Substitutions in a minibinder against bacterial flavodoxin

The site on flavodoxin posed a mixed chemical problem: its loops placed greasy tryptophan, methionine and phenylalanine side chains among arginines, histidines and a glutamate. A 65-residue, four-helix binder had to cover the first group while accommodating the charges and hydrogen bonds of the second.

Target: MKIGIIIHSHTGNTNLVAKKIREELEKRGHDVEFHRLKIAGGWHRGIREIRFESPPDAAACDALVLGSPVEGMALSPVMKTYLKNVGPLEGQRIALLVTQHFARPSLGGNRAVRQMEKICAGKGGEICASAIVNWTNKERELQIAEAVERLSGAFGD

Starting binder: DEREEFFSYYIGRPDGAELFLDDVRERLADDAPSPAEREEALRVMRDLYDSAFEDPDYFLRAFFG

Computed backbone of the complex, before any changes:
């Protein structure tokens, strides 16, 4: 199946995990497009209106993996803006990836997942799986492997 | 440098803590957190802010997950 991986990654943590998900999906025989969101003019603290440089068309794929960091205890405004601006997601199966610094999912990760679920479901998308990776976990490599397995298997293969 | 701009915007100001926490409140607003969830998030972010002068790299890593 054709799978789009669309991520925002500020520190590189989300990108690292998403690249591993891409590798596993390709091993499973999927056709994978990988997109890291690019902000026109670059990111800065005072940015009021996020515009994207050549943003990917989420509707062009059969399924989606959407990845974002937690930023300040919630979904990054970059991913939130992208998802608010996409068209209908009806027929799309969606897996969600969130990376955060803090160990407890109640410290941002759960909220970020919920925020993405709300936007995607409101546009008709089906949330099949989600995973949260915390970067201070001493067993981070195991946590990443478990997230990769869960999200790569989300589409029934 | 973009992260340096983020850091220096708050830390160099006498009202930096209040400004930072207001921005955190704004980020939480879309998902109407319970009062307890909001208080915990703000407490964690205030503690992070208070550590920033001694460990600015940690502040940025922790904030930008």
């Amino acid at each position: 199946m054709k799978i789009g991986i669309i991520i925002h990654s500020h520190t590189g943590n989300t990108n690292l995990v998403a690249k591993k998900i891409r590798e596993e999906l390709e091993k499973r025989g999927h056709d994978v497009e990988f997109h890291r969101l690019k902000i026109a003019g670059g990111w800065h603290r005072g940015i009021r209106e996020i515009r994207f440089e050549s943003p990917p068309d989420a509707a062009a794929c059969d399924a989606l993996v959407l990845g974002s960091p937690v930023e300040g205890m919630a979904l990054s405004p970059v991913m939130k803006t992208y998802l608010k601006n996409v068209g209908p997601l009806e027929g799309q199966r969606i897996a969600l990836l969130v990376t955060q610094h803090f160990a407890r999912p109640s410290l941002g990760g759960n909220r970020a997942v919920r925020q993405m679920e709300k936007i995607c479901a409101g546009k008709g998308g089906e949330i099949c799986a989600s995973a949260i990776v915390n970067w201070t976990n001493k067993e981070r490599e195991l946590q990443i492997a478990e997230a990769v397995e869960r999200l790569s298997g989300a589409f029934g293969d | 440098d973009e992260r340096e701009e983020f850091f220096s915007y708050y830390i160099g100001r006498p009202d930096g803590a209040e400004l930072f926490l207001d921005d955190v409140r704004e980020r939480l607003a879309d998902d109407a957190p319970s009062p307890a969830e909001r208080e915990e998030a703000l407490r964690v972010m205030r503690d992070l802010y208070d550590s920033a002068f001694e460990d600015p790299d940690y502040f940025l890593r922790a904030f930008f997950g």

All structures, and all verdicts on binding, came from computation rather than measurement. Each round made substitutions in the incumbent, the best binder so far, and was compared with it.

Round 1. Asp31 to Ile and Phe64 to Glu. Loop residue Asp31 had formed salt bridges with the target's Arg111 and Arg114, and Phe64, in helix 4, had rested against its His10, Trp43 and Glu71. The complex was predicted to be far looser, with no reliable binding mode. Losing the salt bridges, or bringing a carboxylate near Glu71, could have been responsible.

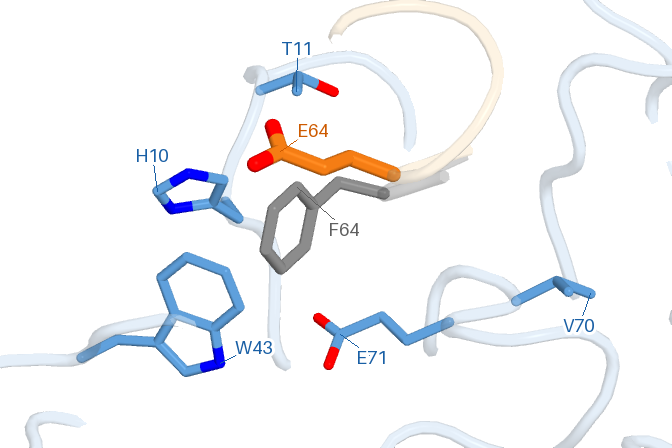
Phe64 to Glu near the target's His10, Trp43 and Glu71, with the old side chain gray, the new one orange and target residues blue. In every panel, a dashed line is a polar contact in that particular model; the description keeps to bonds found in a majority of the models.

Round 2. Tyr9 to Gln and Leu28 to Asn. Tyr9, in helix 1, had touched the target's Arg45, and Leu28, in helix 2, its Met73 and Arg111. The pair rendered the modelled binder less sticky, and its placement became uncertain. Both amides offered less nonpolar surface, a plausible cause.

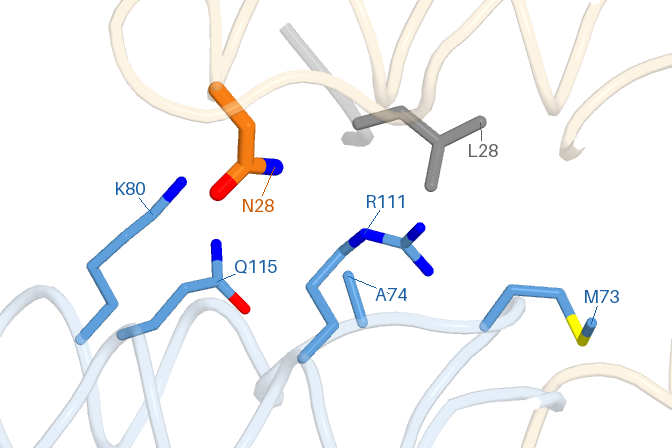
Leu28 to Asn, overlaid on the earlier pose, near the target's Met73 and Arg111.

Round 3. Asp31 to Tyr and Val44 to Glu. Asp31 had paired with the target's arginines, and Val44, in helix 3, had met its Met73 and Phe102. The binder was expected to bind far less avidly. No dependable pose emerged, perhaps because charge was removed beside arginines and added to a greasy patch.

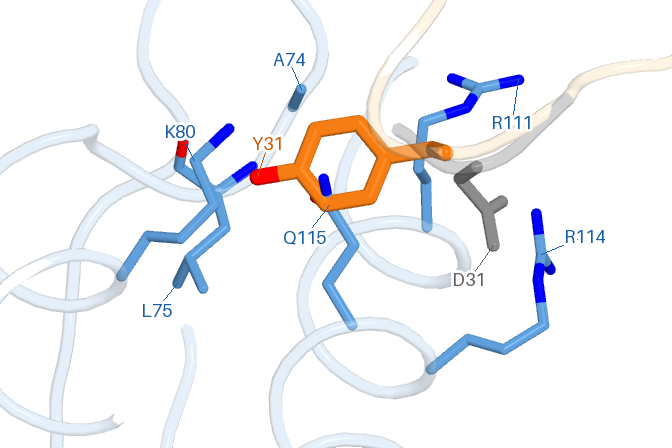
Asp31 to Tyr, overlaid on the earlier pose, near the target's Arg111 and Arg114.

Round 4. Glu40 to Pro and Phe64 to Met. Glu40, in helix 3, had bridged to the target's Arg104 and touched Leu107, while Phe64 had met its His10, Trp43 and Glu71. The predicted interface bound worse. Met64 kept those neighbours, but Pro40 made no lasting contact and helix 1 lost some hold on Trp43. The missing salt bridge may have contributed.

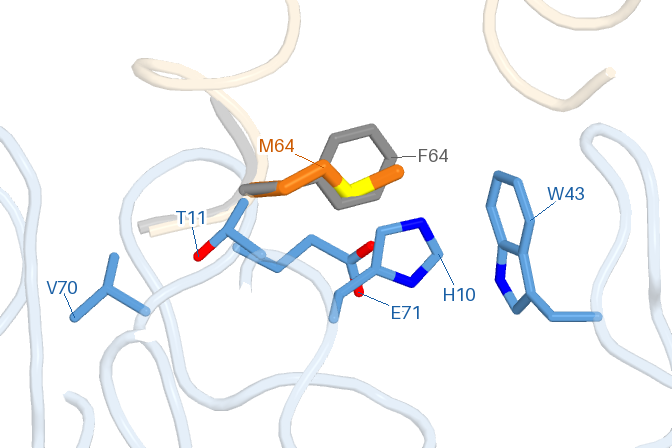
Phe64 to Met beside the target's His10, Trp43 and Glu71.

Round 5. Ala32 to Pro and Pro56 to Lys. Neither residue, in a loop and helix 4 respectively, had steadily touched the target. The variant outperformed the incumbent in prediction and replaced it. Pro32 grazed the target's Arg111, Lys56 stayed clear, and the binder's Asp30 gained a hydrogen bond to target Gln115, although Glu2 lost one to target Trp43. A stiffer loop may have helped.

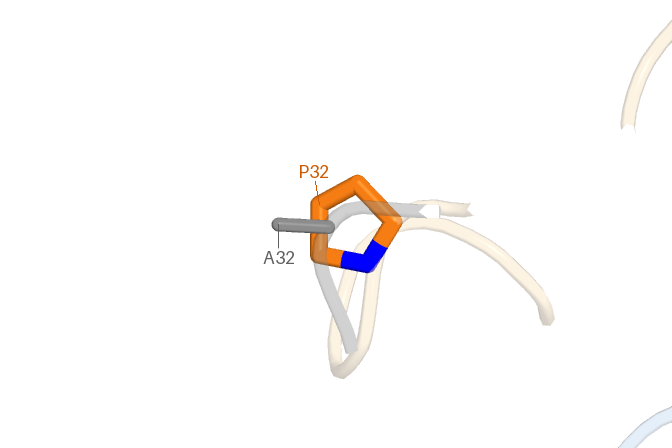
Ala32 to Pro, with no target residue close enough to be drawn.

Round 6. Leu28 to Ala and Gly65 to Asp. Leu28 had touched the target's Met73 and Arg111, and terminal Gly65 had hydrogen-bonded through its backbone to target Asn13, Val70 and Thr99. Computed binding went down sharply, leaving no trustworthy pose. Alanine probably covered too little, or aspartate crowded the terminus.

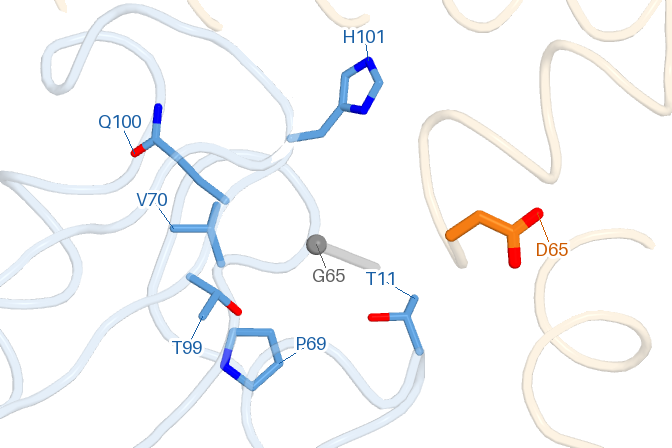
Gly65 to Asp, overlaid on the earlier pose, near the target's Val70 and Thr99.

Round 7. Tyr58 to Phe and Phe63 to Met. In helix 4, Tyr58 had hydrogen-bonded to the target's His101, and Phe63 had lain against its Glu71 and Gly72. The modelled complex was much looser and its geometry unresolved. Either the missing hydroxyl or the missing ring could have mattered.

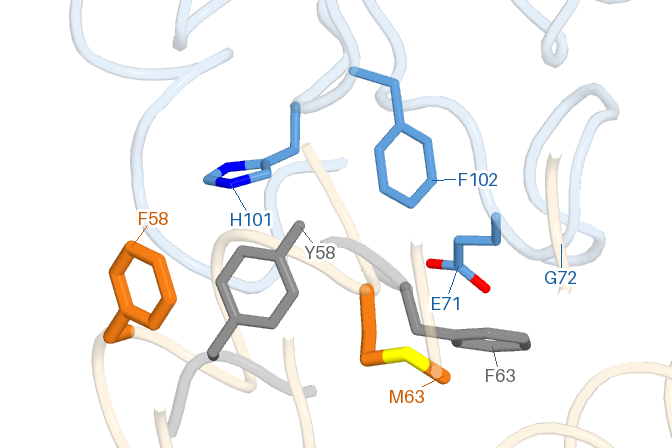
Phe63 to Met and Tyr58 to Phe near the target's Glu71, Gly72 and His101.

Round 8. Glu40 to Asp and Tyr58 to Thr. Their partners on the target had been Arg104 and Leu107, and His101, respectively. The substitutions left the binder far less sticky in prediction, with no settled position. Charge and hydroxyl were retained, but the shorter side chains may not have reached their partners.

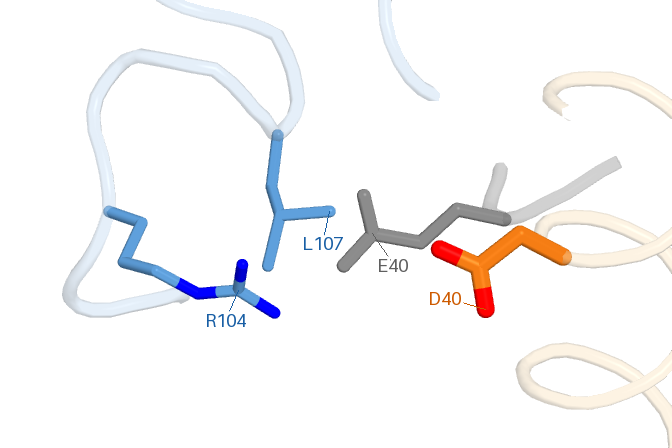
Glu40 to Asp, overlaid on the earlier pose, near the target's Arg104 and Leu107.

Round 9. Glu2 to Val and Glu37 to Gly. Glu2, in helix 1, had touched the target's Trp43, and Glu37, in helix 3, had brushed its Arg111. The binder was expected to bind more avidly and became the incumbent. Val2 met both His10 and Trp43, while Gly37 made no steady contact. Nonpolar valine plausibly suited those rings, though its effect was not isolated.

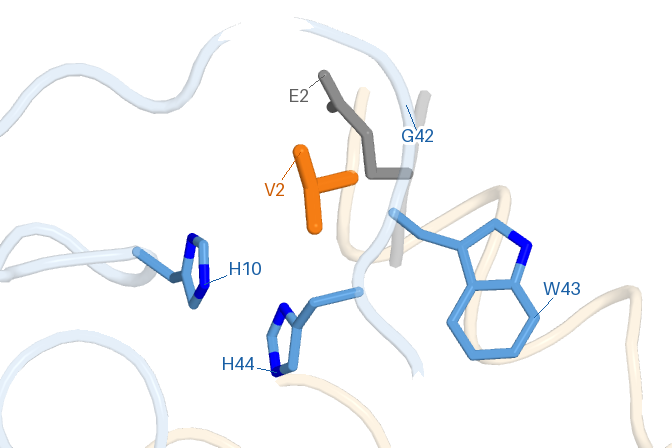
Glu2 to Val beside the target's His10 and Trp43.

Round 10. Tyr9 to Trp, Val24 to Tyr and Phe63 to Tyr. Tyr9 had touched the target's Trp43 and hydrogen-bonded to Arg45. Val24, in helix 2, had grazed target Gly72, and Phe63 had covered Glu71 and Gly72. The computed interface bound much worse. Tyr63 kept its contacts and Tyr24 gained a hydrogen bond to Gly72's backbone, but Trp9 lost Trp43 and the bond to Arg45. Added bulk may have shifted the helices.

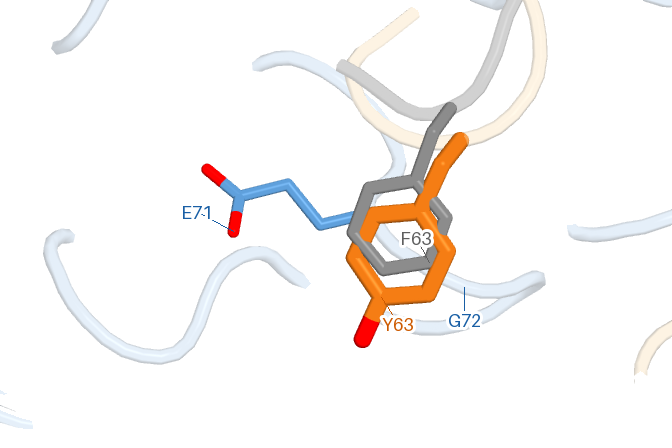
Phe63 to Tyr beside the target's Glu71 and Gly72.

Round 11. Asp31 to Phe and Ala62 to Val. Asp31 had engaged the target's Arg111 and Arg114, and Ala62, in helix 4, its His101. The variant fell far below the incumbent in prediction and could not be placed reliably. Removing the carboxylate was again a suspect, as was crowding by valine.

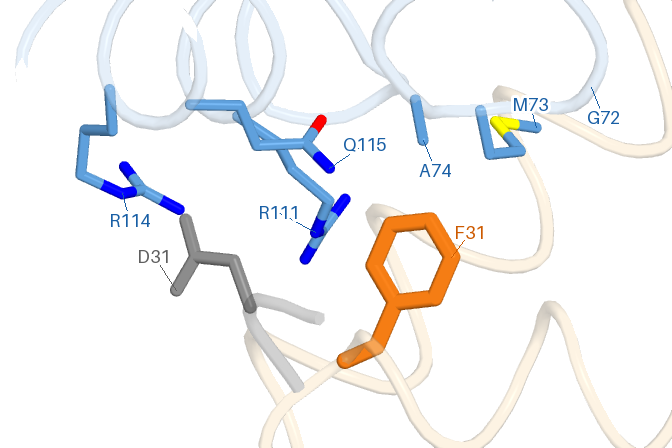
Asp31 to Phe, overlaid on the earlier pose, near the target's Arg111 and Arg114.

Round 12. Glu5 to Gln and Arg61 to Glu. Glu5, in helix 1, had touched the target's Trp43 and hydrogen-bonded to its backbone, while Arg61, in helix 4, had skimmed target Thr11 and His101. Predicted binding stayed about the same, and the incumbent was kept. The contacts persisted, suggesting that neither depended much on charge.

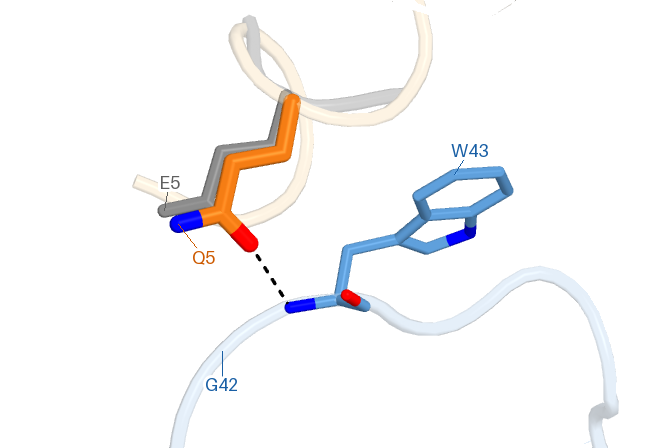
Glu5 to Gln near the target's Gly42 and Trp43.

Round 13. Glu5 to Pro, Glu26 to Arg and Phe63 to Tyr. Glu5 had bonded to the target's Trp43, Glu26 in helix 2 had lacked a steady partner, and Phe63 had met target Glu71 and Gly72. The complex was predicted to be tighter, and this variant became the incumbent. Pro5 and Tyr63 kept their neighbours but lost hydrogen bonds to the target's backbone, and Arg26 sat near the like-charged target Arg45. These contacts did not explain the gain. Tyr63's presence here suggested that it alone had not caused the drop in round 10.

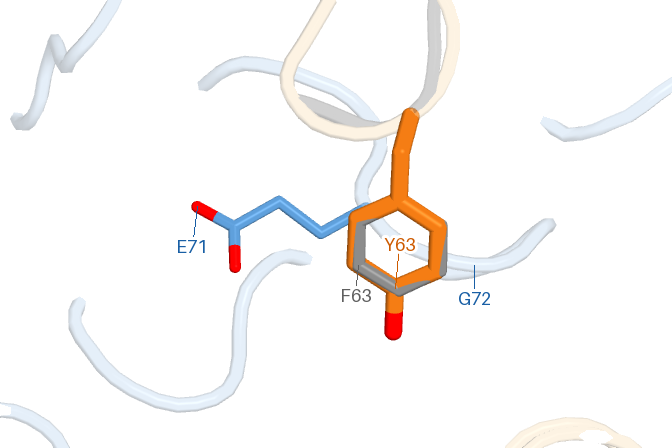
Phe63 to Tyr alongside the target's Glu71 and Gly72.

Round 14. Leu28 to Val and Met45 to Phe. Leu28 had touched the target's Arg111, and Met45, in helix 3, its Gly72, Met73 and Phe102. The modelled binder became much less sticky. Both replacements kept those neighbours and Val28 added Met73, but the binder's Val44 lost Met73 and its Pro33 lost Arg111. Less flexible side chains may have disturbed the fit.

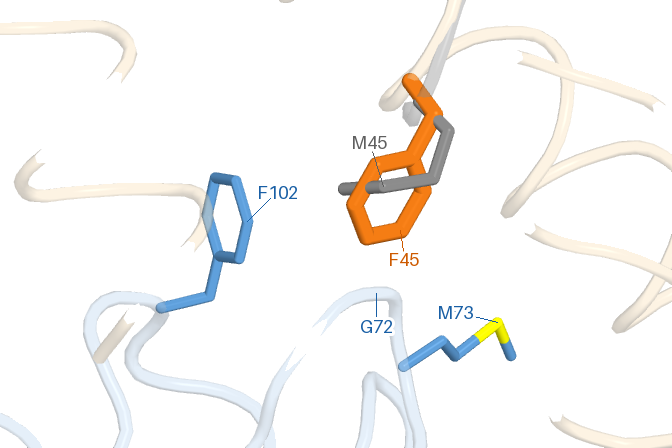
Met45 to Phe among the target's Gly72, Met73 and Phe102.

Round 15. Asp31 to Gln and Phe64 to Arg. Asp31 had engaged the target's Arg111 and Arg114, and Phe64 its His10 and Glu71. The binder was expected to bind far less avidly, and no credible pose was found. Neutral glutamine could not form a salt bridge, and arginine may have fitted poorly in the ring's place.

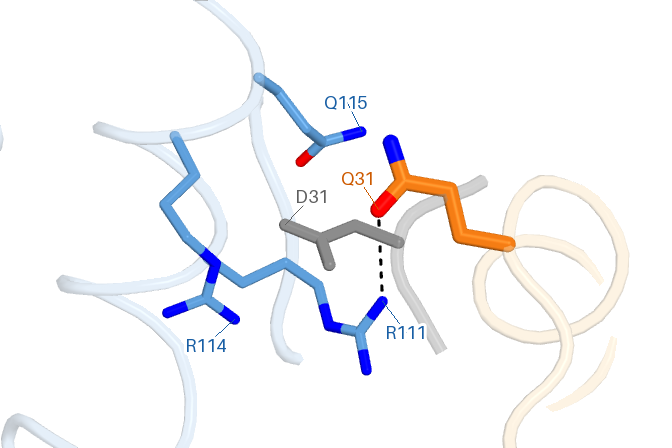
Asp31 to Gln near the target's Arg111, Arg114 and Gln115.

Round 16. Tyr10 to Val and Arg27 to Thr. Tyr10, in helix 1, had touched the target's Trp43. Arg27, in helix 2, had hydrogen-bonded to the backbone of target Glu71 and lain along Gly72 and Pro77. The modelled interface bound worse. Val10 lost contact, Thr27 reached only target Ala74, and the binder's Asp23 lost its salt bridge to target Arg45. Both replacements were probably too short.

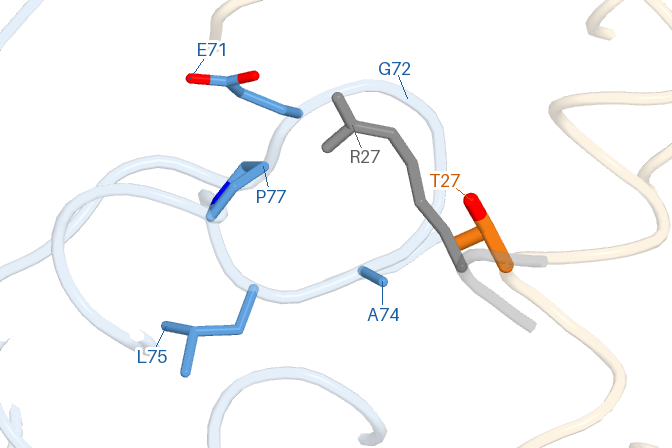
Arg27 to Thr near the target's Glu71, Ala74 and Pro77.

Round 17. Tyr9 to Trp, Arg26 to Trp and Phe64 to Leu. Tyr9 had touched the target's Trp43 and Arg45, Arg26 had sat near its Arg45, and Phe64 had met its His10 and Glu71. The variant greatly underperformed the incumbent in prediction. Leu64 kept its neighbours, Trp26 reached target Arg48 and Pro77, and Trp9 traded Trp43 for His44. New salt bridges to Arg48 evidently did not compensate, perhaps because the larger rings distorted the fit.

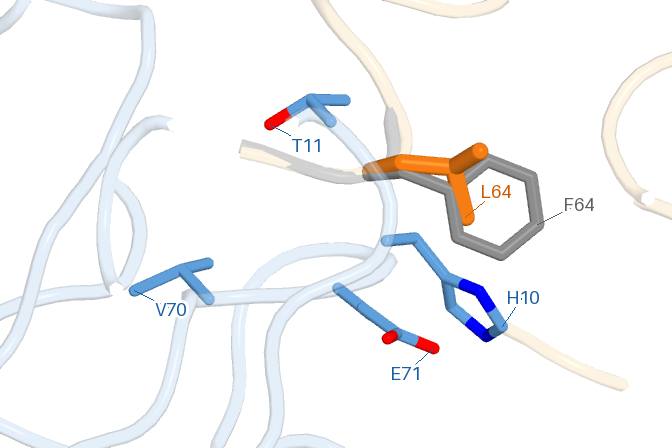
Phe64 to Leu near the target's His10 and Glu71.

The best design came from round 13 and carried the substitutions of rounds 5, 9 and 13. It was predicted to bind far better than the start, with a confidently modelled interface.

Final binder: DVREPFFSYYIGRPDGAELFLDDVRRRLADDPPSPAGREEALRVMRDLYDSAFEDKDYFLRAYFG

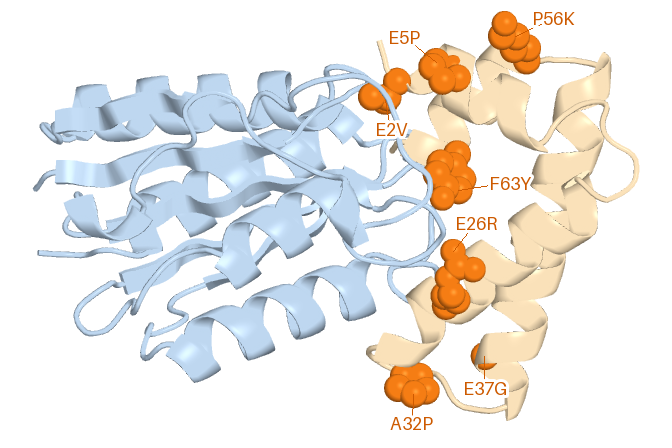
The final complex, with the target pale blue, the binder pale orange and side chains that differ from the start as orange spheres.

The predictions favored nonpolar cover for the target's exposed rings and methionine: binder Val2, Pro5, Phe6, Tyr9 and Tyr10 around Trp43, and Ala41, Val44 and Met45 over Met73, the last two also meeting Phe102. They favored acids opposite the target's basic residues, with Asp23 at Arg45, Asp30 at Lys80, Asp31 at Arg114 and Glu40 at Arg104, supported by a long Arg27 at Glu71 and Leu28 at Arg111. At the binder's C-terminal end they favored Tyr58 and a small Ala62 against target His101, aromatic rings at 63 and 64, and Gly65 for its backbone hydrogen bonds.

Every variant that replaced binder Tyr9, Leu28, Asp31, Glu40, Tyr58 or Phe64 was predicted to bind worse, although substitutions always came in groups and individual blame remained an inference. The predictions argued against removing paired acids, putting charge on greasy patches, and shortening or enlarging well-fitted side chains, while leaving more room for change at the edges of the interface.